Researcher: The target is the bacterial cell filamentation protein Fic, possibly a single domain of it: MNKKEIVVFKDNDFEINVNLDLGEETVWLTQREISTLFENSQSTISEHIVNIFKEGELDEISNIGKTDIANSDKPVKVYNLDVIISVGYRVKSKRGVLFRKWVNSILK

The starting binder is this nanobody: QVQLQESGGGLVEAGGSLRLSCLGSGLISSFGIVGWFRQAPGKEREFVASIFIDDGRTNYADSVKGRFTISRDNAKNTVYLQMSSLKPEDTAVYYCAGRRNDLDLVWGQGTQVTVSS

This is the structural model for those sequences.
Amino acid sequence: MNKKEIVVFKDNDFEINVNLDLGEETVWLTQREISTLFENSQSTISEHIVNIFKEGELDEISNIGKTDIANSDKPVKVYNLDVIISVGYRVKSKRGVLFRKWVNSILK
Amino acid sequence: QVQLQESGGGLVEAGGSLRLSCLGSGLISSFGIVGWFRQAPGKEREFVASIFIDDGRTNYADSVKGRFTISRDNAKNTVYLQMSSLKPEDTAVYYCAGRRNDLDLVWGQGTQVTVSS
């Protein structure tokens, strides 16, 4: 049974493809995708992600996953909804609130 | 192929102590982080504690801070969860889990802890 699919989040003229995980009831984004979502540099997003885990706000075992990228011999880290929302709060992004509401609506 | 196996669960009276062990079938140093989760009947699995294998830094859920201690013994390929001042609400199946350096997630089979009032 396929519990994963790609869905599109829209906010006015902004769109991003989101990996929806119905089995884990979450979504998964790479660091780059989070950077795009919140319109922040990858270095800023990376710093916040490091601090989320260093401070113990979220655990690295259940909130990090991996995905394969074609023509790459290394898996890429992906972060779930809880990480995405915490980053959104730290960069004070209004889109974070909209994104959370949207994810909740499509999971229910 | 690397497996994690929990042991040390059982029945204990409230206020008592138990020590859970999580044994790796391969080198525990192949993990970046190992931790414990628990799931009570009818509830979602929740984080309990974790330890970074290389430097020993730990994190705890607020509900267990001051009562549980996670530690590791790399020579024995084992991570421990020392549980003290146990409460009936600590009753759950406890799972060991680890994130390998290649980002693979490994789960144990779980061990039952039952705390009687």

Where do they meet?

Modeller: Numbering each chain sequentially, binder I33, F37, F47 and F52 gather around target D59, E60 and I61, where a loop enters a helix. In the binder's CDR3, R99 hydrogen-bonds to the backbone of target I61 and I64, L103 rests against target K66, P75 and K77, and D104 forms a salt bridge with that K66. All structures and changes in binding here come from computation, not measurement.

Researcher: With that design as the baseline, what does I33→K do?

Modeller: It is predicted to bind much more weakly. This CDR1 isoleucine lies against target I61, and with lysine no reliable binding arrangement emerges. A charged group probably suits that hydrophobic contact poorly.

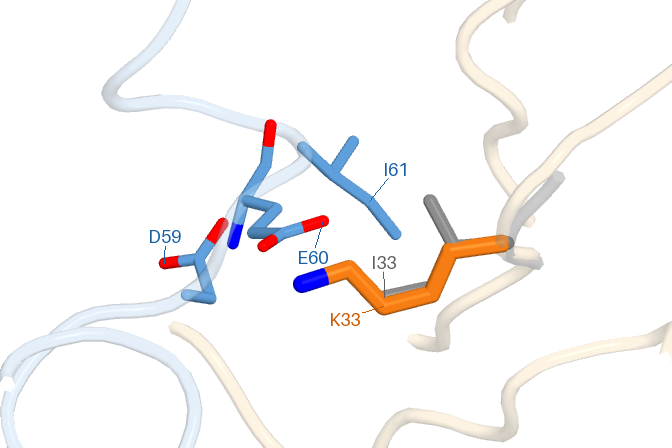
I33→K overlaid on the earlier pose near target D59, E60 and I61, with the old side chain gray, the new one orange and target residues blue. In every panel, a dashed line is a polar contact in that particular model; a bond that most other predictions lack is treated as absent in the text.

Researcher: What about G35→F + D102→Q + D104→E + L105→T?

Modeller: Predicted binding is far weaker, and the binder cannot be placed with confidence. Binder G35, D102 and L105 only graze the target in the baseline, while D104 pairs with target K66. Crowding at position 35 or a disturbed salt bridge could be responsible.

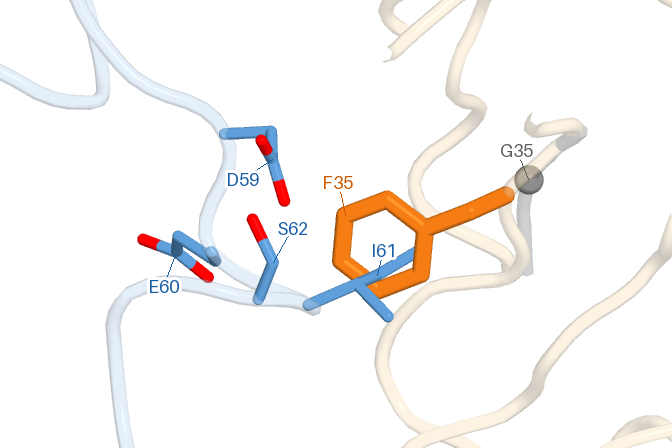
G35→F overlaid on the earlier pose beside target D59 through S62.

Researcher: And I33→V + D102→T?

Modeller: This pair is predicted to bind much more tightly and becomes the baseline. The pose shifts: the smaller V33 reaches target E60 and I64 as well as I61, and T102 uses its backbone to hydrogen-bond with target K4. Binder F47 and S50 gain contact with target I61, and S50 bonds to target E60. Binder L103 moves onto target K4, W28, G65, T67 and V78. Neither mutation can be credited alone.

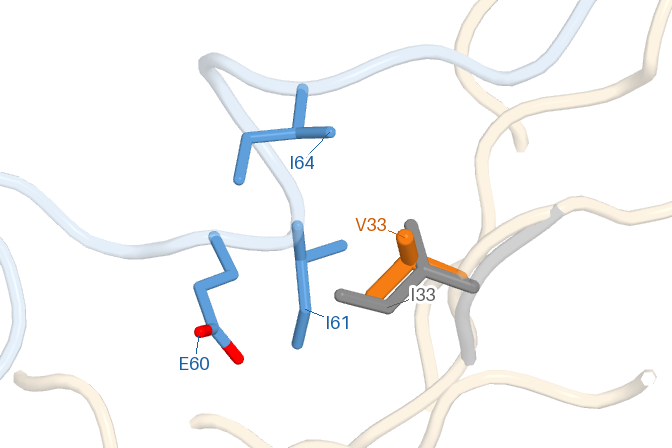
I33→V near target E60, I61 and I64, with the old binder overlaid on the new pose.

Researcher: From there, how does T102→D + L103→G fare?

Modeller: It is predicted to bind much more weakly. Binder position 102 loses its bond to target K4, and glycine at 103 merely brushes target E24. Removing the leucine plausibly leaves the patch around target W28 uncovered, though the added charge may also matter.

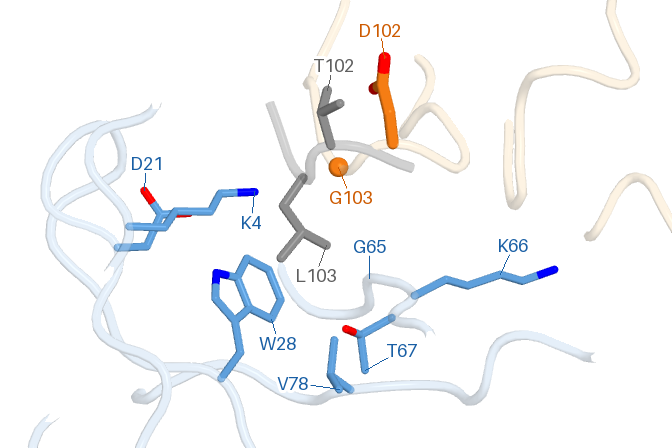
L103→G + T102→D near target K4, W28, T67 and V78.

Researcher: What about L103→I alone?

Modeller: Much weaker binding is predicted here too. Leucine fits across the target's W28 patch, whereas isoleucine yields no dependable pose. The two are similarly hydrophobic, so shape is the likely issue: isoleucine branches closer to the backbone.

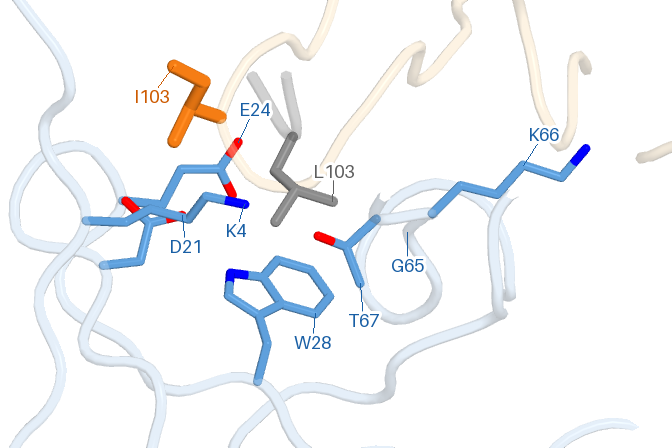
L103→I near target K4, W28, G65 and T67.

Researcher: What happens with D54→S + R100→Y?

Modeller: The variant is predicted to bind far more weakly. In CDR2, D54 gives up its salt bridge with target K66, and neither new residue holds a steady contact. Binder N101 also loses its backbone bond to target T67. Since R100 has little contact to lose, the missing charge pair is a plausible cause.

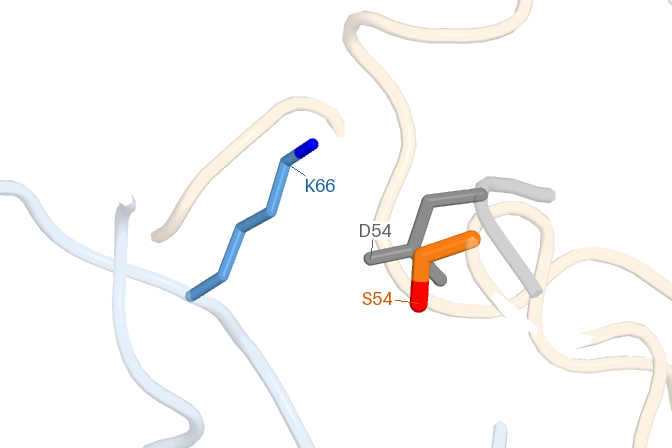
D54→S beside target K66.

Researcher: And G35→V + R99→Y + L103→R + L105→H?

Modeller: Predicted binding drops steeply, with no trustworthy pose. Baseline R99 pairs with target E24, lies against W28 and bonds to the backbone of I61 and S62. Tyrosine is unlikely to reproduce that network, and binder L103 is replaced too, so several explanations overlap.

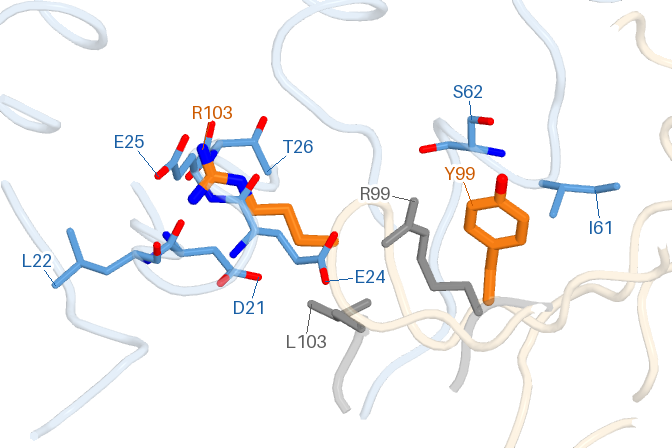
L103→R + R99→Y overlaid on the earlier pose near target D21, E24, I61 and S62.

Researcher: How about F52→V + T102→E + L103→T + D104→H?

Modeller: It is predicted to bind much more weakly, and its placement is uncertain. Binder F52 normally covers target E60, I64 and K77. Shrinking both it and L103 probably strips hydrophobic contact from two binder loops at once.

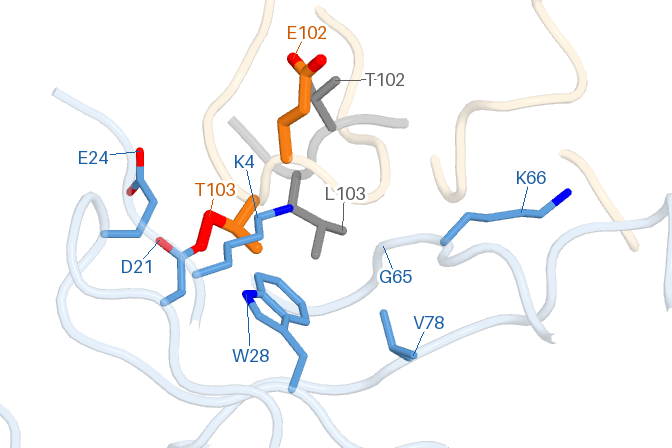
L103→T + T102→E near target K4, E24, W28 and V78.

Researcher: What comes of S50→Y + D54→E + R57→H + L105→V?

Modeller: Weaker binding is predicted. The binder shifts, with Y50 bonding to the backbone of target F53 and L58, and H57 to that of target K54. Binder D55 gains a salt bridge to that lysine, but E54 fails to keep the one with target K66. The new contacts apparently do not repay this loss and the reduced packing on target I61 and I64.

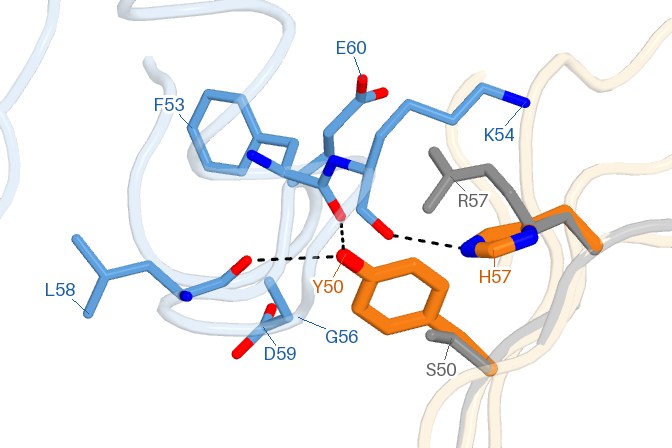
S50→Y + R57→H near target F53, K54 and L58, with the old binder overlaid on the new pose.

Researcher: And the trial with V33→G + F52→V + A97→L + T102→S?

Modeller: That design is predicted to bind far more weakly. Binder L97 gains contact with target I61 and S102 keeps the backbone bond to target K4, but G33 and V52 hardly reach the target. Binder F37 and F47 also leave target I61, suggesting a looser fit around the helix.

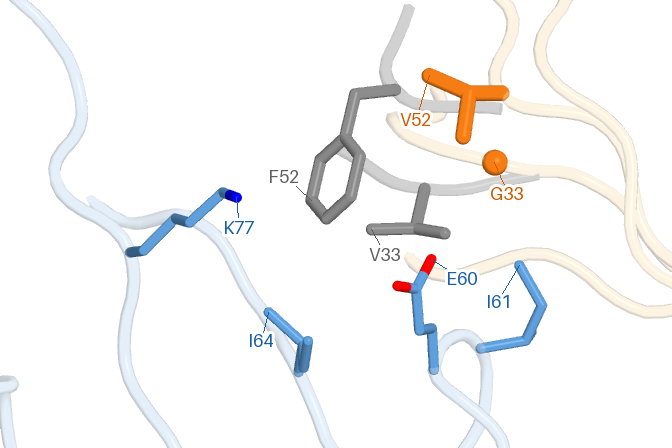
V33→G + F52→V near target E60, I61, I64 and K77.

Researcher: What does G35→E + L105→F do?

Modeller: It greatly weakens predicted binding, leaving no convincing pose. Both original residues only skim target I61. Such light contact need not mean spare room, and a carboxylate there may also be hard to bury.

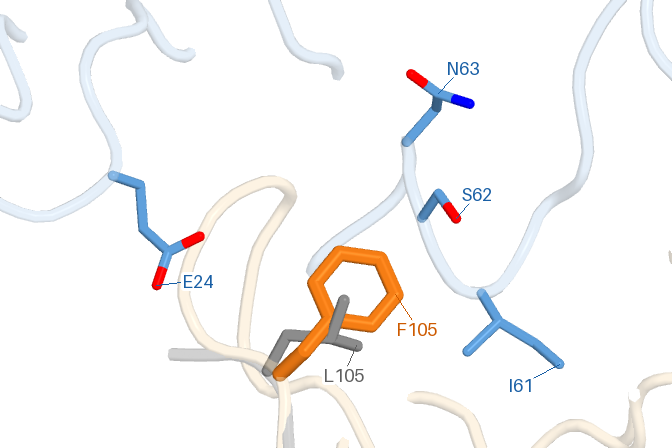
L105→F overlaid on the earlier pose near target E24, I61, S62 and N63.

Researcher: What about V33→Y + V34→T + D54→L + G98→V?

Modeller: This is predicted to bind much more weakly, without a settled arrangement. Leucine cannot replace the salt bridge to target K66, and tyrosine may be too large where binder V33 meets the target helix.

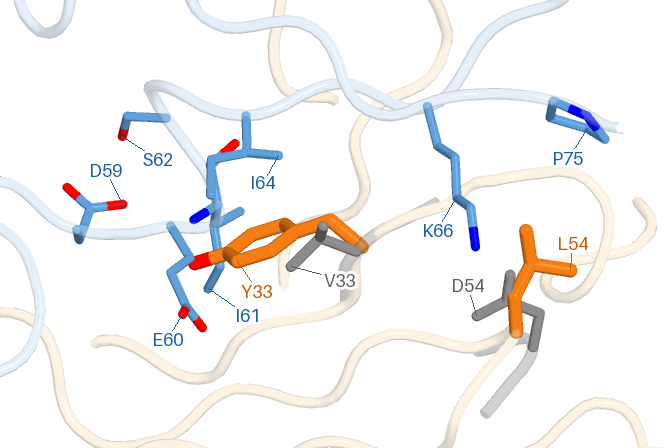
V33→Y + D54→L overlaid on the earlier pose near target E60, I61, I64 and K66.

Researcher: And G32→M + V34→E + G35→S + D54→G?

Modeller: Far weaker binding is again predicted. The three CDR1 positions have only marginal contacts beforehand, while D54 is the charge partner of target K66. With no reliable new pose, the contacts cannot tell us which mutation matters most.

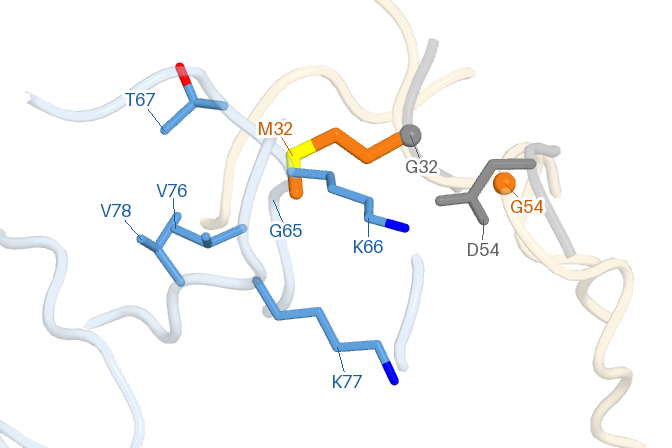
G32→M + D54→G overlaid on the earlier pose near target G65, K66, T67 and K77.

Researcher: How does L103→T behave by itself?

Modeller: It is predicted to bind much more weakly. Threonine hydrogen-bonds to target K4 and still touches W28, but no longer covers G65, T67 or V78. Binder N101 and T102 lose their backbone bonds to the target as well. Leucine's fit seems to hold this stretch of CDR3 in place.

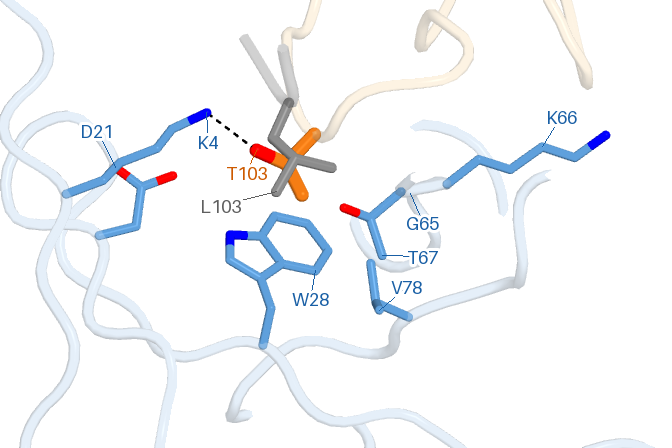
L103→T near target K4, W28, G65, T67 and V78.

Researcher: What about R99→Y + L105→F?

Modeller: The prediction is much weaker binding, with no credible pose. Losing arginine's salt bridge to target E24 and its bonds to the helix backbone is a reasonable explanation, but the phenylalanine could contribute.

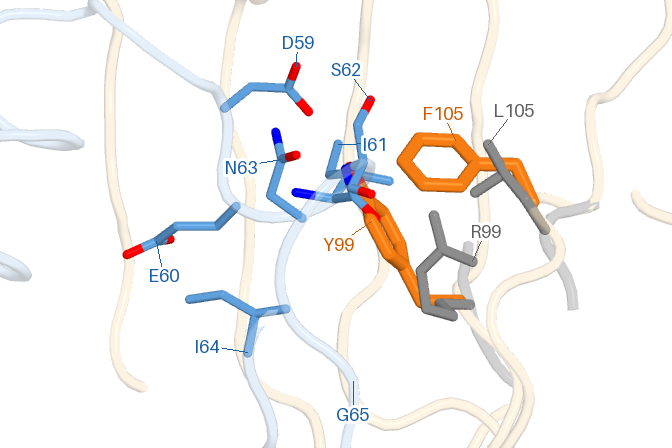
R99→Y + L105→F overlaid on the earlier pose beside target D59 through G65.

Researcher: And F52→W?

Modeller: It is predicted to bind more tightly and joins the baseline. Tryptophan keeps the contacts with target E60, I64 and K77, reaches K66 and adds a hydrogen bond to E60, although binder V33 loses target I64. A broader ring with an NH donor appears to suit this partly hydrophobic, partly charged surface.

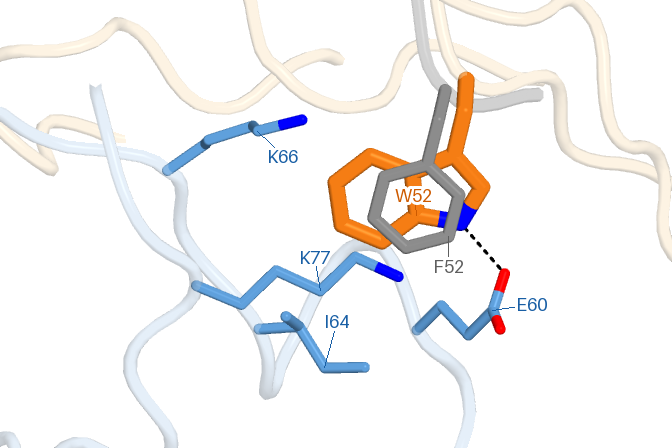
F52→W near target E60, I64, K66 and K77.

Researcher: What happens with G32→N + V33→I + V34→M + N101→D?

Modeller: Tighter binding is predicted, so all four carry forward. Where glycine scarcely meets target K66, N32 lies against it and bonds to its backbone. The other three keep their predecessors' contacts. Binder R99 gains a bond to the backbone of target I64, while a few contacts go, including binder S50's bond to target E60. N32 is a plausible contributor, but is not tested alone.

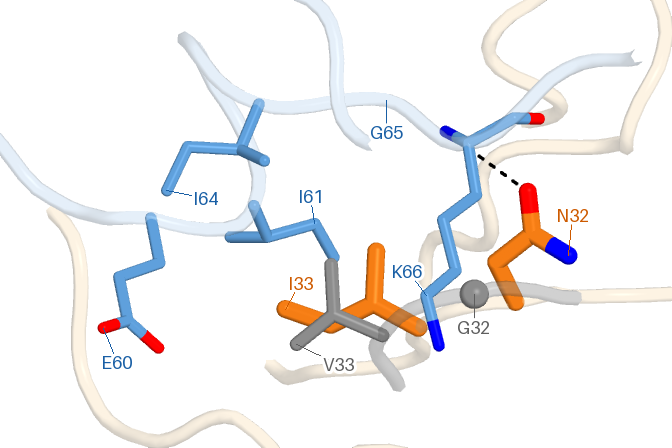
V33→I + G32→N near target E60, I61, I64, G65 and K66.

Researcher: And G35→F on this baseline?

Modeller: It is predicted to bind much more weakly. Glycine sits just within reach of target I61, and phenylalanine leaves the binder without a reliable placement. The ring probably occupies space that I61 needs, or distorts the binder around it.

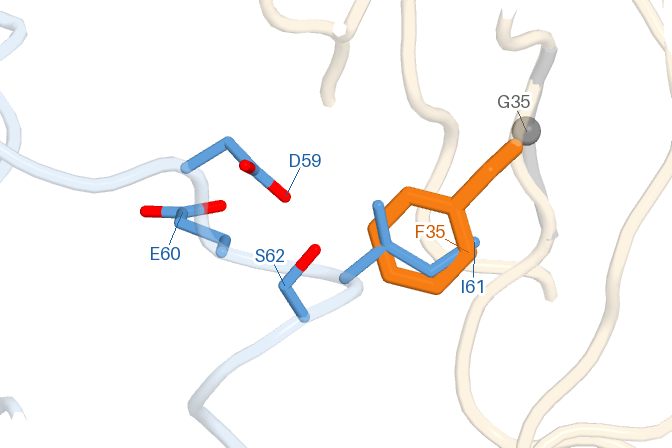
G35→F overlaid on the earlier pose near target D59, E60, I61 and S62.

Researcher: Which design is best overall?

Modeller: It carries G32→N + V34→M + F52→W + N101→D + D102→T, with position 33 back at isoleucine, and is predicted to bind much more tightly than the start, in a confidently modelled interface: QVQLQESGGGLVEAGGSLRLSCLGSGLISSFNIMGWFRQAPGKEREFVASIWIDDGRTNYADSVKGRFTISRDNAKNTVYLQMSSLKPEDTAVYYCAGRRDTLDLVWGQGTQVTVSS

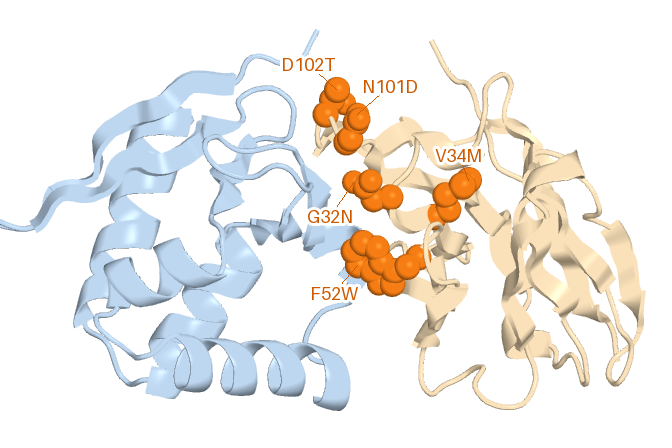
The final complex, with the target pale blue, the binder pale orange and side chains that differ from the start as orange spheres.

Researcher: What does this target want from a binder?

Modeller: The predictions favor a hydrophobic cradle for target I61, built from binder F37, F47 and valine or isoleucine at 33, with glycine kept at 35. In CDR2, they favor tryptophan at 52 against target E60, I64 and K77, and aspartate at 54 opposite target K66, whose backbone binder N32 can also engage. In CDR3, they favor leucine specifically at 103 on the target's W28 patch, arginine at 99 bonding to the target backbone, and backbone bonds from 101 and 102 to target T67 and K4.

Single mutations argue against lysine at binder position 33, phenylalanine at 35, and isoleucine or threonine at 103. Shrinking residue 52 or replacing D54 or R99 also looks unfavorable for predicted binding, though that evidence comes only from combined mutations.